Substitutions at the interface of an antibody Fv with a bacterial response regulator

An arginine on a helix of the target, a bacterial response regulator, lay among charged side chains from the heavy chain of a designed antibody Fv. Beside it, the site offered a phenylalanine, a tryptophan on a strand and, farther out, a leucine in a loop. All structures and effects on binding described here were computed, and are best read as plausible estimates rather than measurements.

Target sequence: MEQVLLFSNSRKVFEVTNAITLGEYKLSWCTYDLLKENQYPHSDIIIMHFDKKMTKDGTFESIIKVKGRLGHTIPILALIEEGNPQDIFSILNAGAYDYLEKTDDIQKYRKKIDELALWNWYLKHSDQKNSSDD

Starting design: VH: EVQLVESGGGLVQPGGSLKLSCAASGFTFSNSEINWVRQAPGKGLEWVARIESKANNYDTYYADSVKDRFTISRDDSKNTAYLQMNNLKTEDTAVYYCARVNYQQTTYDSYWGQGTLVTVSS VL: QTVVTQEPSLTVSPGGTVTLTCGSSTGDVGLVYLANWVQQKPGQAPRGLIGSTINRFSGTPARFSGSLLGGKAALTLSGVQPEDEAEYYCLLTRQGLSVFGGGTKLTVL

Backbone model:
Amino acid sequence: MEQVLLFSNSRKVFEVTNAITLGEYKLSWCTYDLLKENQYPHSDIIIMHFDKKMTKDGTFESIIKVKGRLGHTIPILALIEEGNPQDIFSILNAGAYDYLEKTDDIQKYRKKIDELALWNWYLKHSDQKNSSDD
Amino acid sequence: EVQLVESGGGLVQPGGSLKLSCAASGFTFSNSEINWVRQAPGKGLEWVARIESKANNYDTYYADSVKDRFTISRDDSKNTAYLQMNNLKTEDTAVYYCARVNYQQTTYDSYWGQGTLVTVSS
Amino acid sequence: QTVVTQEPSLTVSPGGTVTLTCGSSTGDVGLVYLANWVQQKPGQAPRGLIGSTINRFSGTPARFSGSLLGGKAALTLSGVQPEDEAEYYCLLTRQGLSVFGGGTKLTVL
């Protein structure tokens, strides 16, 4: 069962994420204090929820820190509250694979997770002989 | 040892007020959500209120039956949560439990106190 | 106003398997709810068994498992022991608000 790690300071985002991952993924939830302390499990897919304040304060360092610890190919789905196009560009430029602005459309949210899982699967199986020594 | 100890229960007349305390030890209180759950004599459990951790912005939630009359709060420096109960009614008579749940990471913990009795009677 | 429904009582033989269910009046539990299961024995404080629908709390015996079954939360006891005779409450949470079911009295005979 593929493992999903949610970084969020919102219990409501955890509730939604738990509901849509149940039976298909193993979900772990961490608040950002645990990210800061590097106290979180290894996972296959990362969801990073940025509330309004976090989106405006900057998201680049958090994304880079997660990719630095878990690997540069780790797929990250960013949940962004009230981000402008520059905020979205910054998140994608930092290495998030995709983004979503609202979690209330649970079918779209689940589809985004499934797409990352499928993409992650293709990376593992379509490039078994990765010629770069990363 | 993990402990949750409720206190402040007692006999009060309808319309009165009472403040319950939940003193915690043996775990990191500041990253825990705290719930109050009550049980009327011979009845089932009823969820009353929840206060989230600091990392979850101390958000509060209330059952409809107590909304606007009860206020949940916490003081992380004292490892204590509180339930202020105003305008008490006879249907508020119950044993009040304090409960902690942790969903962080992959380890899930749940702890319950022994409860404190509140009797609202004229 | 959400109503959470559980079987009022169930009976199981020692060593048997039983499944308790928990449904919501407002919809499919698996889509919108986080479910917890709580055990209470006579004269004792409640004890949490299962959180976030499928995860055993620390100290919960492995014979207890949480799942979804037909749009309801389910608690399955496999290899039931005499000490499992208790009342079992389901707690459903949606958008931060929680509601207990009426409880299921499990008798082990």

Binder residues carry the prefix H: or L: for the heavy or light chain, target residues carry none, and numbering is sequential along each chain. At the outset the arginine, Arg11, formed salt bridges with H:Glu33 and H:Glu52. CDR-H3 lay along Trp29, with H:Tyr103 against both that residue and Phe14, while the light chain covered Phe14, Glu15 and Leu22. Each mutant was made from, and compared with, the working design, meaning the best sequence up to that point.

The first substitution, L:Leu31→Trp, enlarged a CDR-L1 leucine that only grazed Ala19 and Ile106. The mutant was predicted to be far less able to bind the target and was set aside. It could not be placed reliably on the site, perhaps because an indole needed more room than these helical residues allowed.

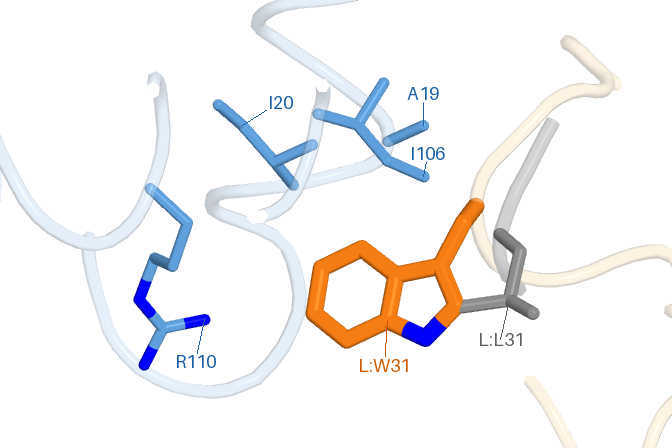
L:Leu31→Trp near Ala19, Ile20, Ile106 and Arg110, with the old side chain in gray, the new one in orange and target residues in blue. These views use one predicted model apiece and draw its polar contacts as dashes; a bond that most other predictions lack is treated as absent in the text.

In CDR-H3, H:Gln104→Ser shortened a residue that rested against Trp29 and Leu34 and hydrogen-bonded to the backbone of Thr31. This mutant behaved in the model as a severely compromised binder, and the glutamine stayed. No dependable complex emerged, but serine was probably too short to supply the same packing and hydrogen bond.

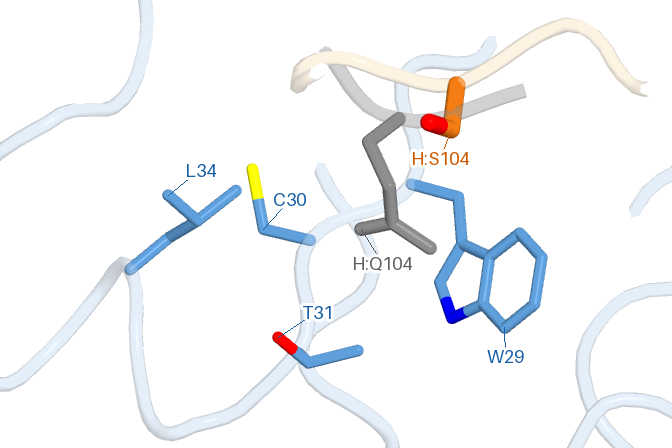
H:Gln104→Ser beside Trp29, Cys30, Thr31 and Leu34.

H:Ala55→Asn put an amide in CDR-H2 where a methyl group had touched Thr31. With it, the computed hold on the target was essentially unchanged. The asparagine kept that contact and hydrogen-bonded to Asp33, and H:Gln104 gained a bond to Thr31. The added bonds may only have repaid the cost of removing water from the polar groups. Alanine was retained.

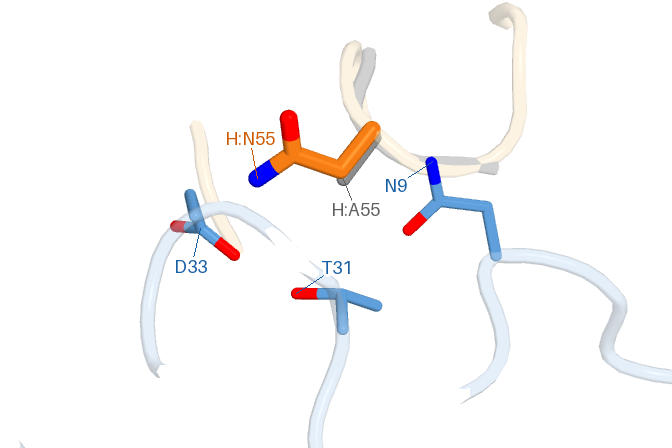
H:Ala55→Asn with Asn9, Thr31 and Asp33.

L:Ser52→Tyr replaced a small CDR-L2 residue in marginal contact with Phe14, Asn18 and Leu22. The substitution greatly weakened predicted binding and was dropped. The binding geometry became uncertain, and a plausible reading was that the serine occupied a gap too narrow for an aromatic ring.

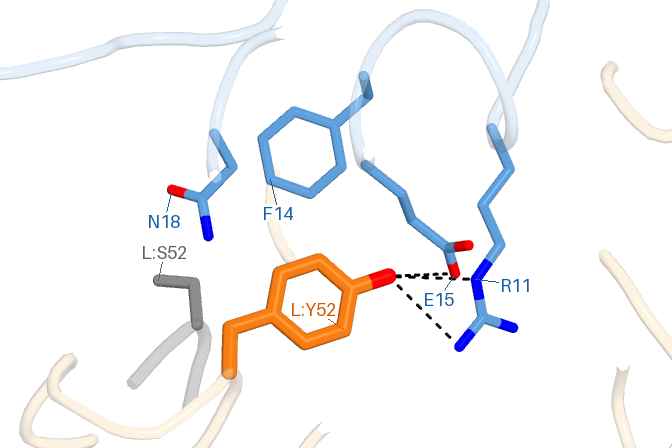
L:Ser52→Tyr with Arg11, Phe14, Glu15 and Asn18.

L:Val32→Leu lengthened a CDR-L1 side chain that just reached Ala19. The expected affinity fell into the compromised class, so valine remained. Without a trustworthy model of the complex, the contacts did not explain why so conservative a change was costly.

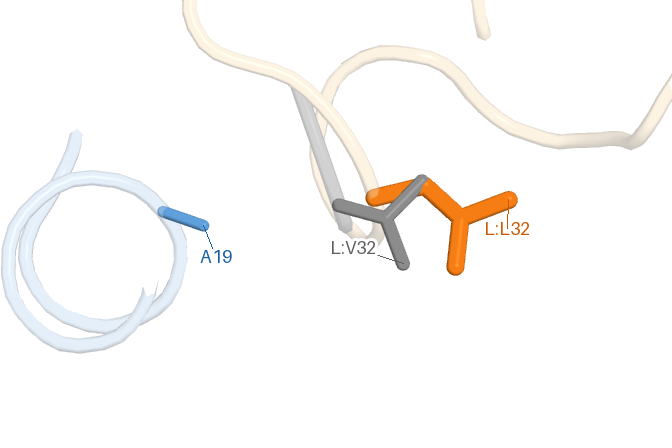
L:Val32→Leu next to Ala19.

The double substitution H:Glu52→Arg/L:Val32→Asp reversed the charge of a glutamate that lay against Arg11 in a salt bridge, and made the valine near Ala19 acidic. Applied to the working design, it yielded a much looser predicted binder and was discarded. No well-defined arrangement was found. Repulsion between the arginines was a likely cause, though a carboxylate beside Ala19 could also have contributed, and the effects were not separated.

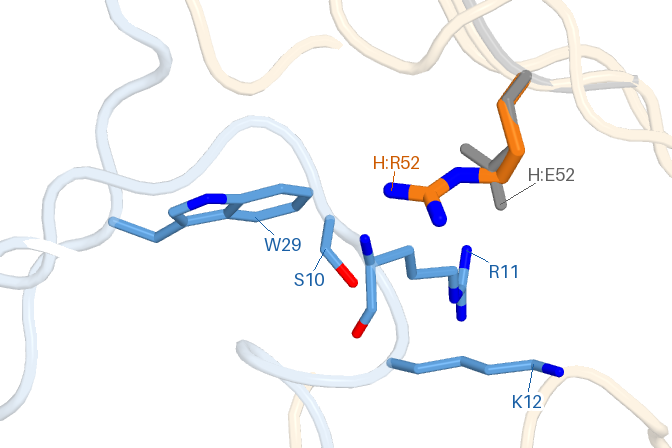
H:Glu52→Arg, superimposed on the earlier design's pose, with Ser10, Arg11, Lys12 and Trp29.

L:Gln95→Asp altered a CDR-L3 residue whose backbone hydrogen-bonded to Glu15. The mutant was estimated to be about as able to bind the target as the working design, which was kept. The bond persisted, as was reasonable for an interaction made by the main chain and not the side chain.

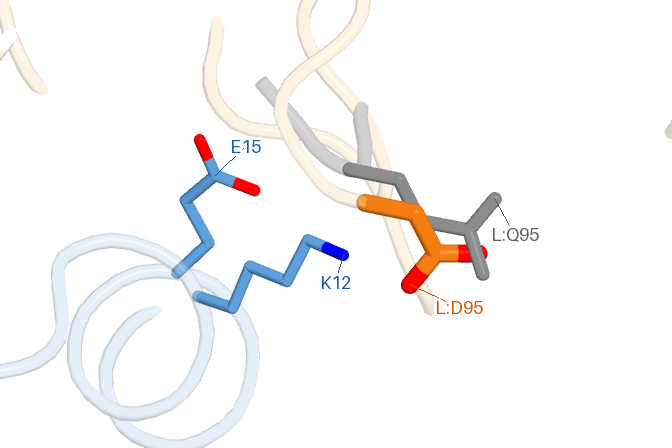
L:Gln95→Asp near Lys12 and Glu15.

L:Ile54→Tyr introduced a ring in CDR-L2, where isoleucine joined L:Thr53 and L:Leu68 around Leu22. In the prediction, this mutant behaved as a compromised binder, and it was not carried forward. Its position on the target was unresolved, but a compact aliphatic group may have fitted the leucine better than a long, flat phenol.

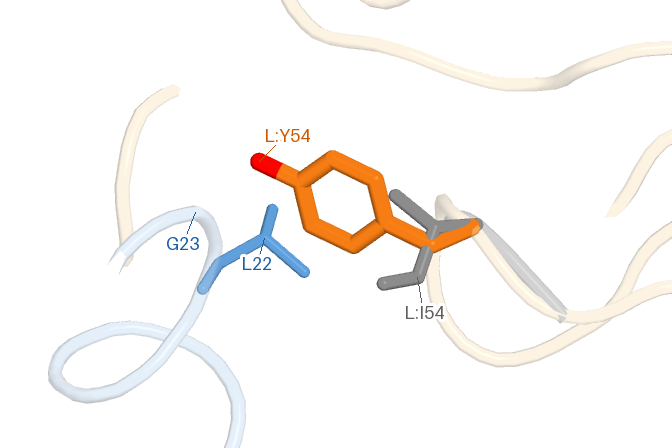
L:Ile54→Tyr, superimposed on the earlier design's pose, with Leu22 and Gly23.

H:Asn56→Val removed a CDR-H2 amide that hydrogen-bonded to the backbone of Asn9 and leaned on Trp29. With valine, the modelled hold on the target tightened greatly, and this mutant became the working design. The new side chain packed against Ser10, Arg11 and Trp29, and H:Gln104 gained a hydrogen bond to Thr31. Covering the indole and the aliphatic stem of the arginine with a nonpolar group apparently outweighed the lost bond to Asn9.

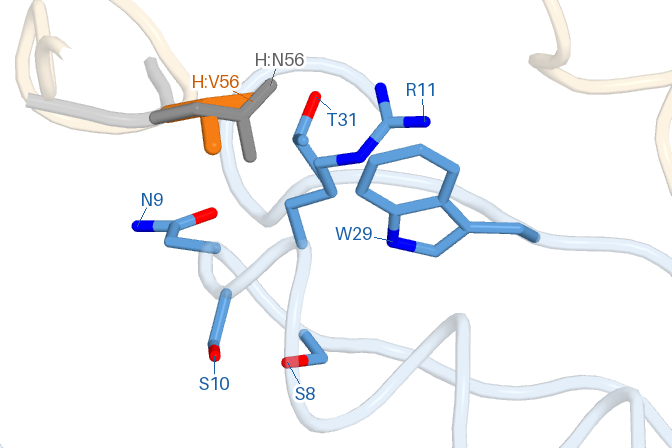
H:Asn56→Val among Asn9, Ser10, Arg11 and Trp29.

On this background, H:Gln104→Val replaced a glutamine that now hydrogen-bonded to both the backbone and side chain of Thr31 and packed against Thr31 and Leu34. The substitution weakened computed binding and was not adopted. Valine made only glancing contact with Trp29. In addition, H:Val56 parted from Ser10, H:Tyr61 from Lys12, and H:Gln105 from the backbone of Gln39, suggesting that the glutamine had helped to seat the wider heavy-chain surface.

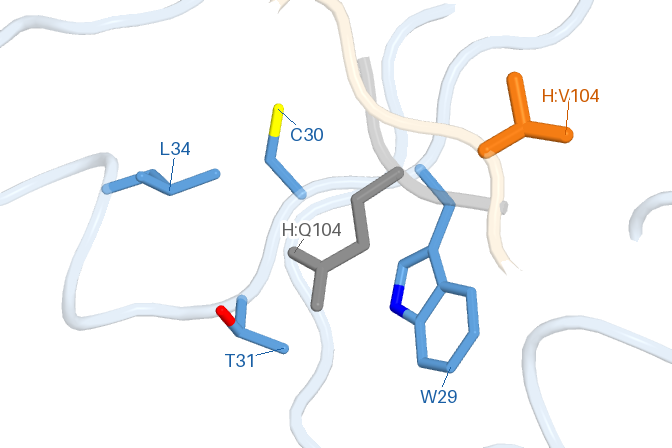
H:Gln104→Val with Trp29, Cys30, Thr31 and Leu34.

L:Leu34→Met exchanged a branched CDR-L1 side chain, then resting on Phe14, for an unbranched one. The predicted affinity was classed as improved, and methionine joined H:Val56 in the working design. It contacted Glu15 and Asn18 as well as Phe14, probably because its length and flexibility let it follow the face of the helix with little added bulk.

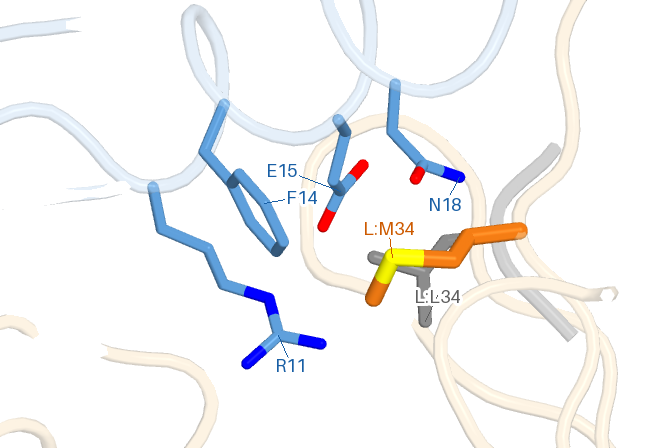
L:Leu34→Met beside Arg11, Phe14, Glu15 and Asn18.

H:Gln104→Tyr set an aromatic residue in place of the glutamine that bonded to Thr31 and touched Leu34. It yielded a looser binder in the calculation, and the working design stood. Tyrosine still packed against Thr31 and Leu34 but lacked the hydrogen bonds, and H:Tyr103 lost contact with Trp29. Together with the serine and valine mutants, this implied that the position needed a polar group of suitable reach and geometry, for which bulk was no replacement.

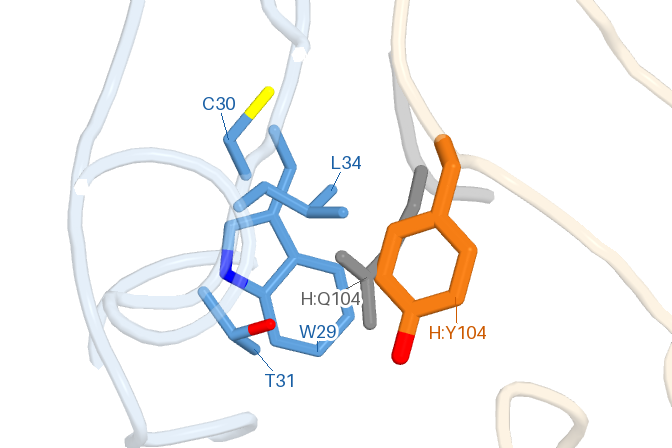
H:Gln104→Tyr near Trp29, Cys30, Thr31 and Leu34.

H:Glu33→Lys reversed the charge of the CDR-H1 salt-bridge partner of Arg11. The mutant was expected to be far less able to bind the target, and glutamate was kept. The model gave no convincing placement, most likely because attraction to the arginine had turned into repulsion.

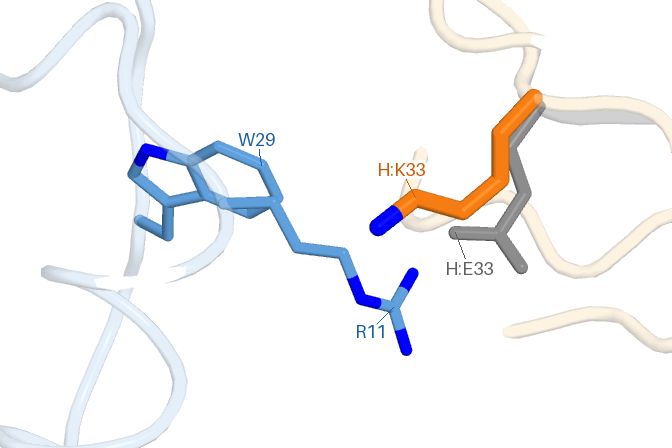
H:Glu33→Lys, superimposed on the earlier design's pose, with Arg11 and Trp29.

L:Ile54→Tyr was then tested alongside H:Val56 and L:Met34, with the isoleucine still lying against Leu22. The mutant again behaved as a compromised binder in the model and was set aside. This time the tyrosine could be seen to contact Leu22, but packing was lost between L:Leu31 and Ile106, L:Met34 and Asn18, and L:Gln95 and Lys12. Accommodating the ring seemed to shift the light chain at the expense of contacts elsewhere.

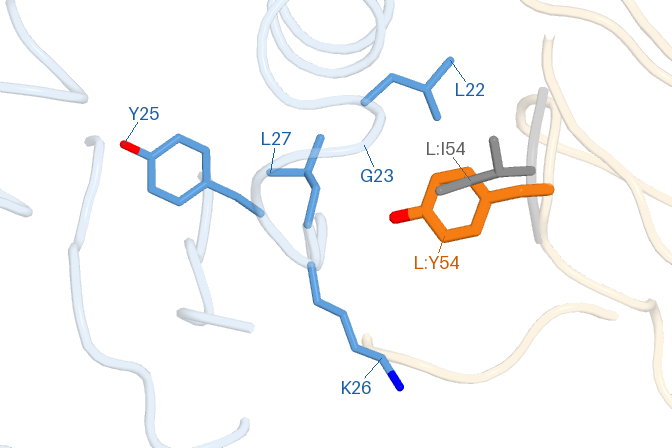
L:Ile54→Tyr with Leu22, Gly23, Tyr25, Lys26 and Leu27.

H:Arg50→Glu/H:Gln105→Tyr changed two heavy-chain loops together. The CDR-H2 arginine had pressed against the like-charged Arg11, while the CDR-H3 glutamine had touched Leu34, hydrogen-bonded to the backbone of Gln39 and paired its main chain with that of Trp29. With both substitutions, the predicted hold on the target tightened, and both entered the working design.

H:Glu50 formed a salt bridge with Arg11, and H:Tyr105 kept the main-chain bond while trading its other contacts for packing against Ser28, Cys30, Tyr40 and Pro41. Nearby, L:Thr93 gained a hydrogen bond to Arg11, H:Gln104 met Trp29 and H:Thr106 met Leu34. Against this, H:Glu52 no longer packed against Arg11, nor L:Leu31 against Ile106, and L:Gly96 lost its backbone bond to Glu15. Relief of charge repulsion and broader aromatic packing were both credible explanations, but neither substitution was tested alone.

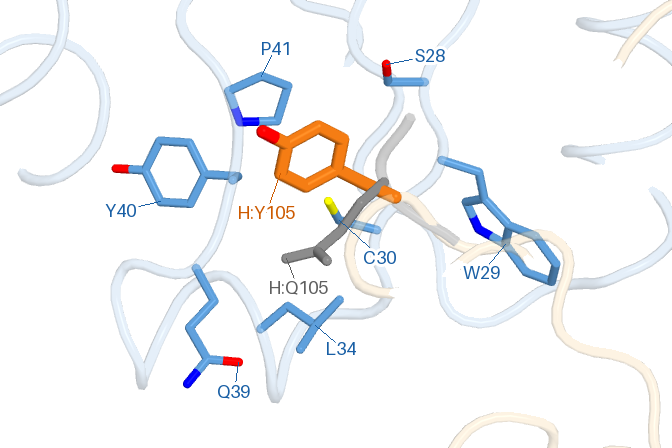
H:Gln105→Tyr among Ser28, Trp29, Cys30, Tyr40 and Pro41.

L:Ile54→Val trimmed a carbon from the isoleucine adjoining Leu22. It left computed binding about unchanged, and isoleucine was retained. Valine maintained the contact, which suggested that this position tolerated a slightly smaller aliphatic residue more readily than a large aromatic one.

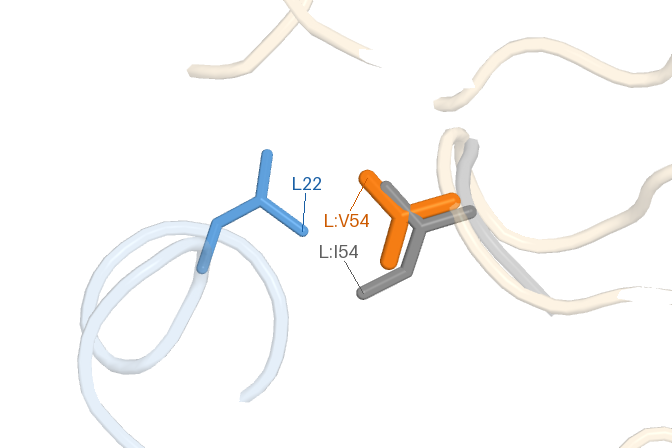
L:Ile54→Val next to Leu22.

The best design overall therefore carried H:Arg50→Glu/H:Asn56→Val/H:Gln105→Tyr/L:Leu34→Met. It was predicted to bind far better than the starting design, and its interface was modelled with confidence.

Final design: VH: EVQLVESGGGLVQPGGSLKLSCAASGFTFSNSEINWVRQAPGKGLEWVAEIESKAVNYDTYYADSVKDRFTISRDDSKNTAYLQMNNLKTEDTAVYYCARVNYQYTTYDSYWGQGTLVTVSS VL: QTVVTQEPSLTVSPGGTVTLTCGSSTGDVGLVYMANWVQQKPGQAPRGLIGSTINRFSGTPARFSGSLLGGKAALTLSGVQPEDEAEYYCLLTRQGLSVFGGGTKLTVL

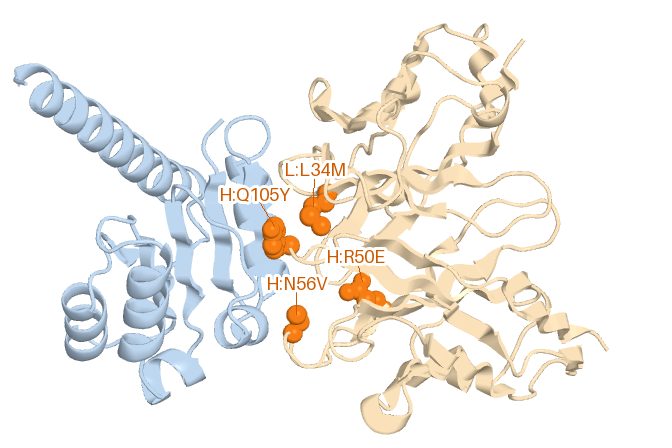
The whole final complex, with the target in pale blue, the binder in pale orange and side chains that differ from the start as orange spheres.

Taken together, the predictions favored an acidic surround for Arg11, provided by H:Glu33, H:Glu50 and H:Glu52, and nonpolar cover for Trp29 and Phe14, provided by a small branched residue at H:56, the ring of H:Tyr103 and a flexible methionine at L:34. Along the strand, they favored glutamine at H:104 to hydrogen-bond with Thr31, and the best design retained main-chain pairing with Trp29 at H:105. Tyrosine there and glutamate at H:50 were supported only as a pair. Leu22 was best met by isoleucine or valine at L:54, whereas asparagine at H:55 and aspartate at L:95 brought no expected gain. The changes to avoid, on these predictions, were positive charge near Arg11, loss of the H:104 amide, and larger side chains at L:31, L:32, L:52 and L:54, where even sparse contact with the target did not imply room to grow.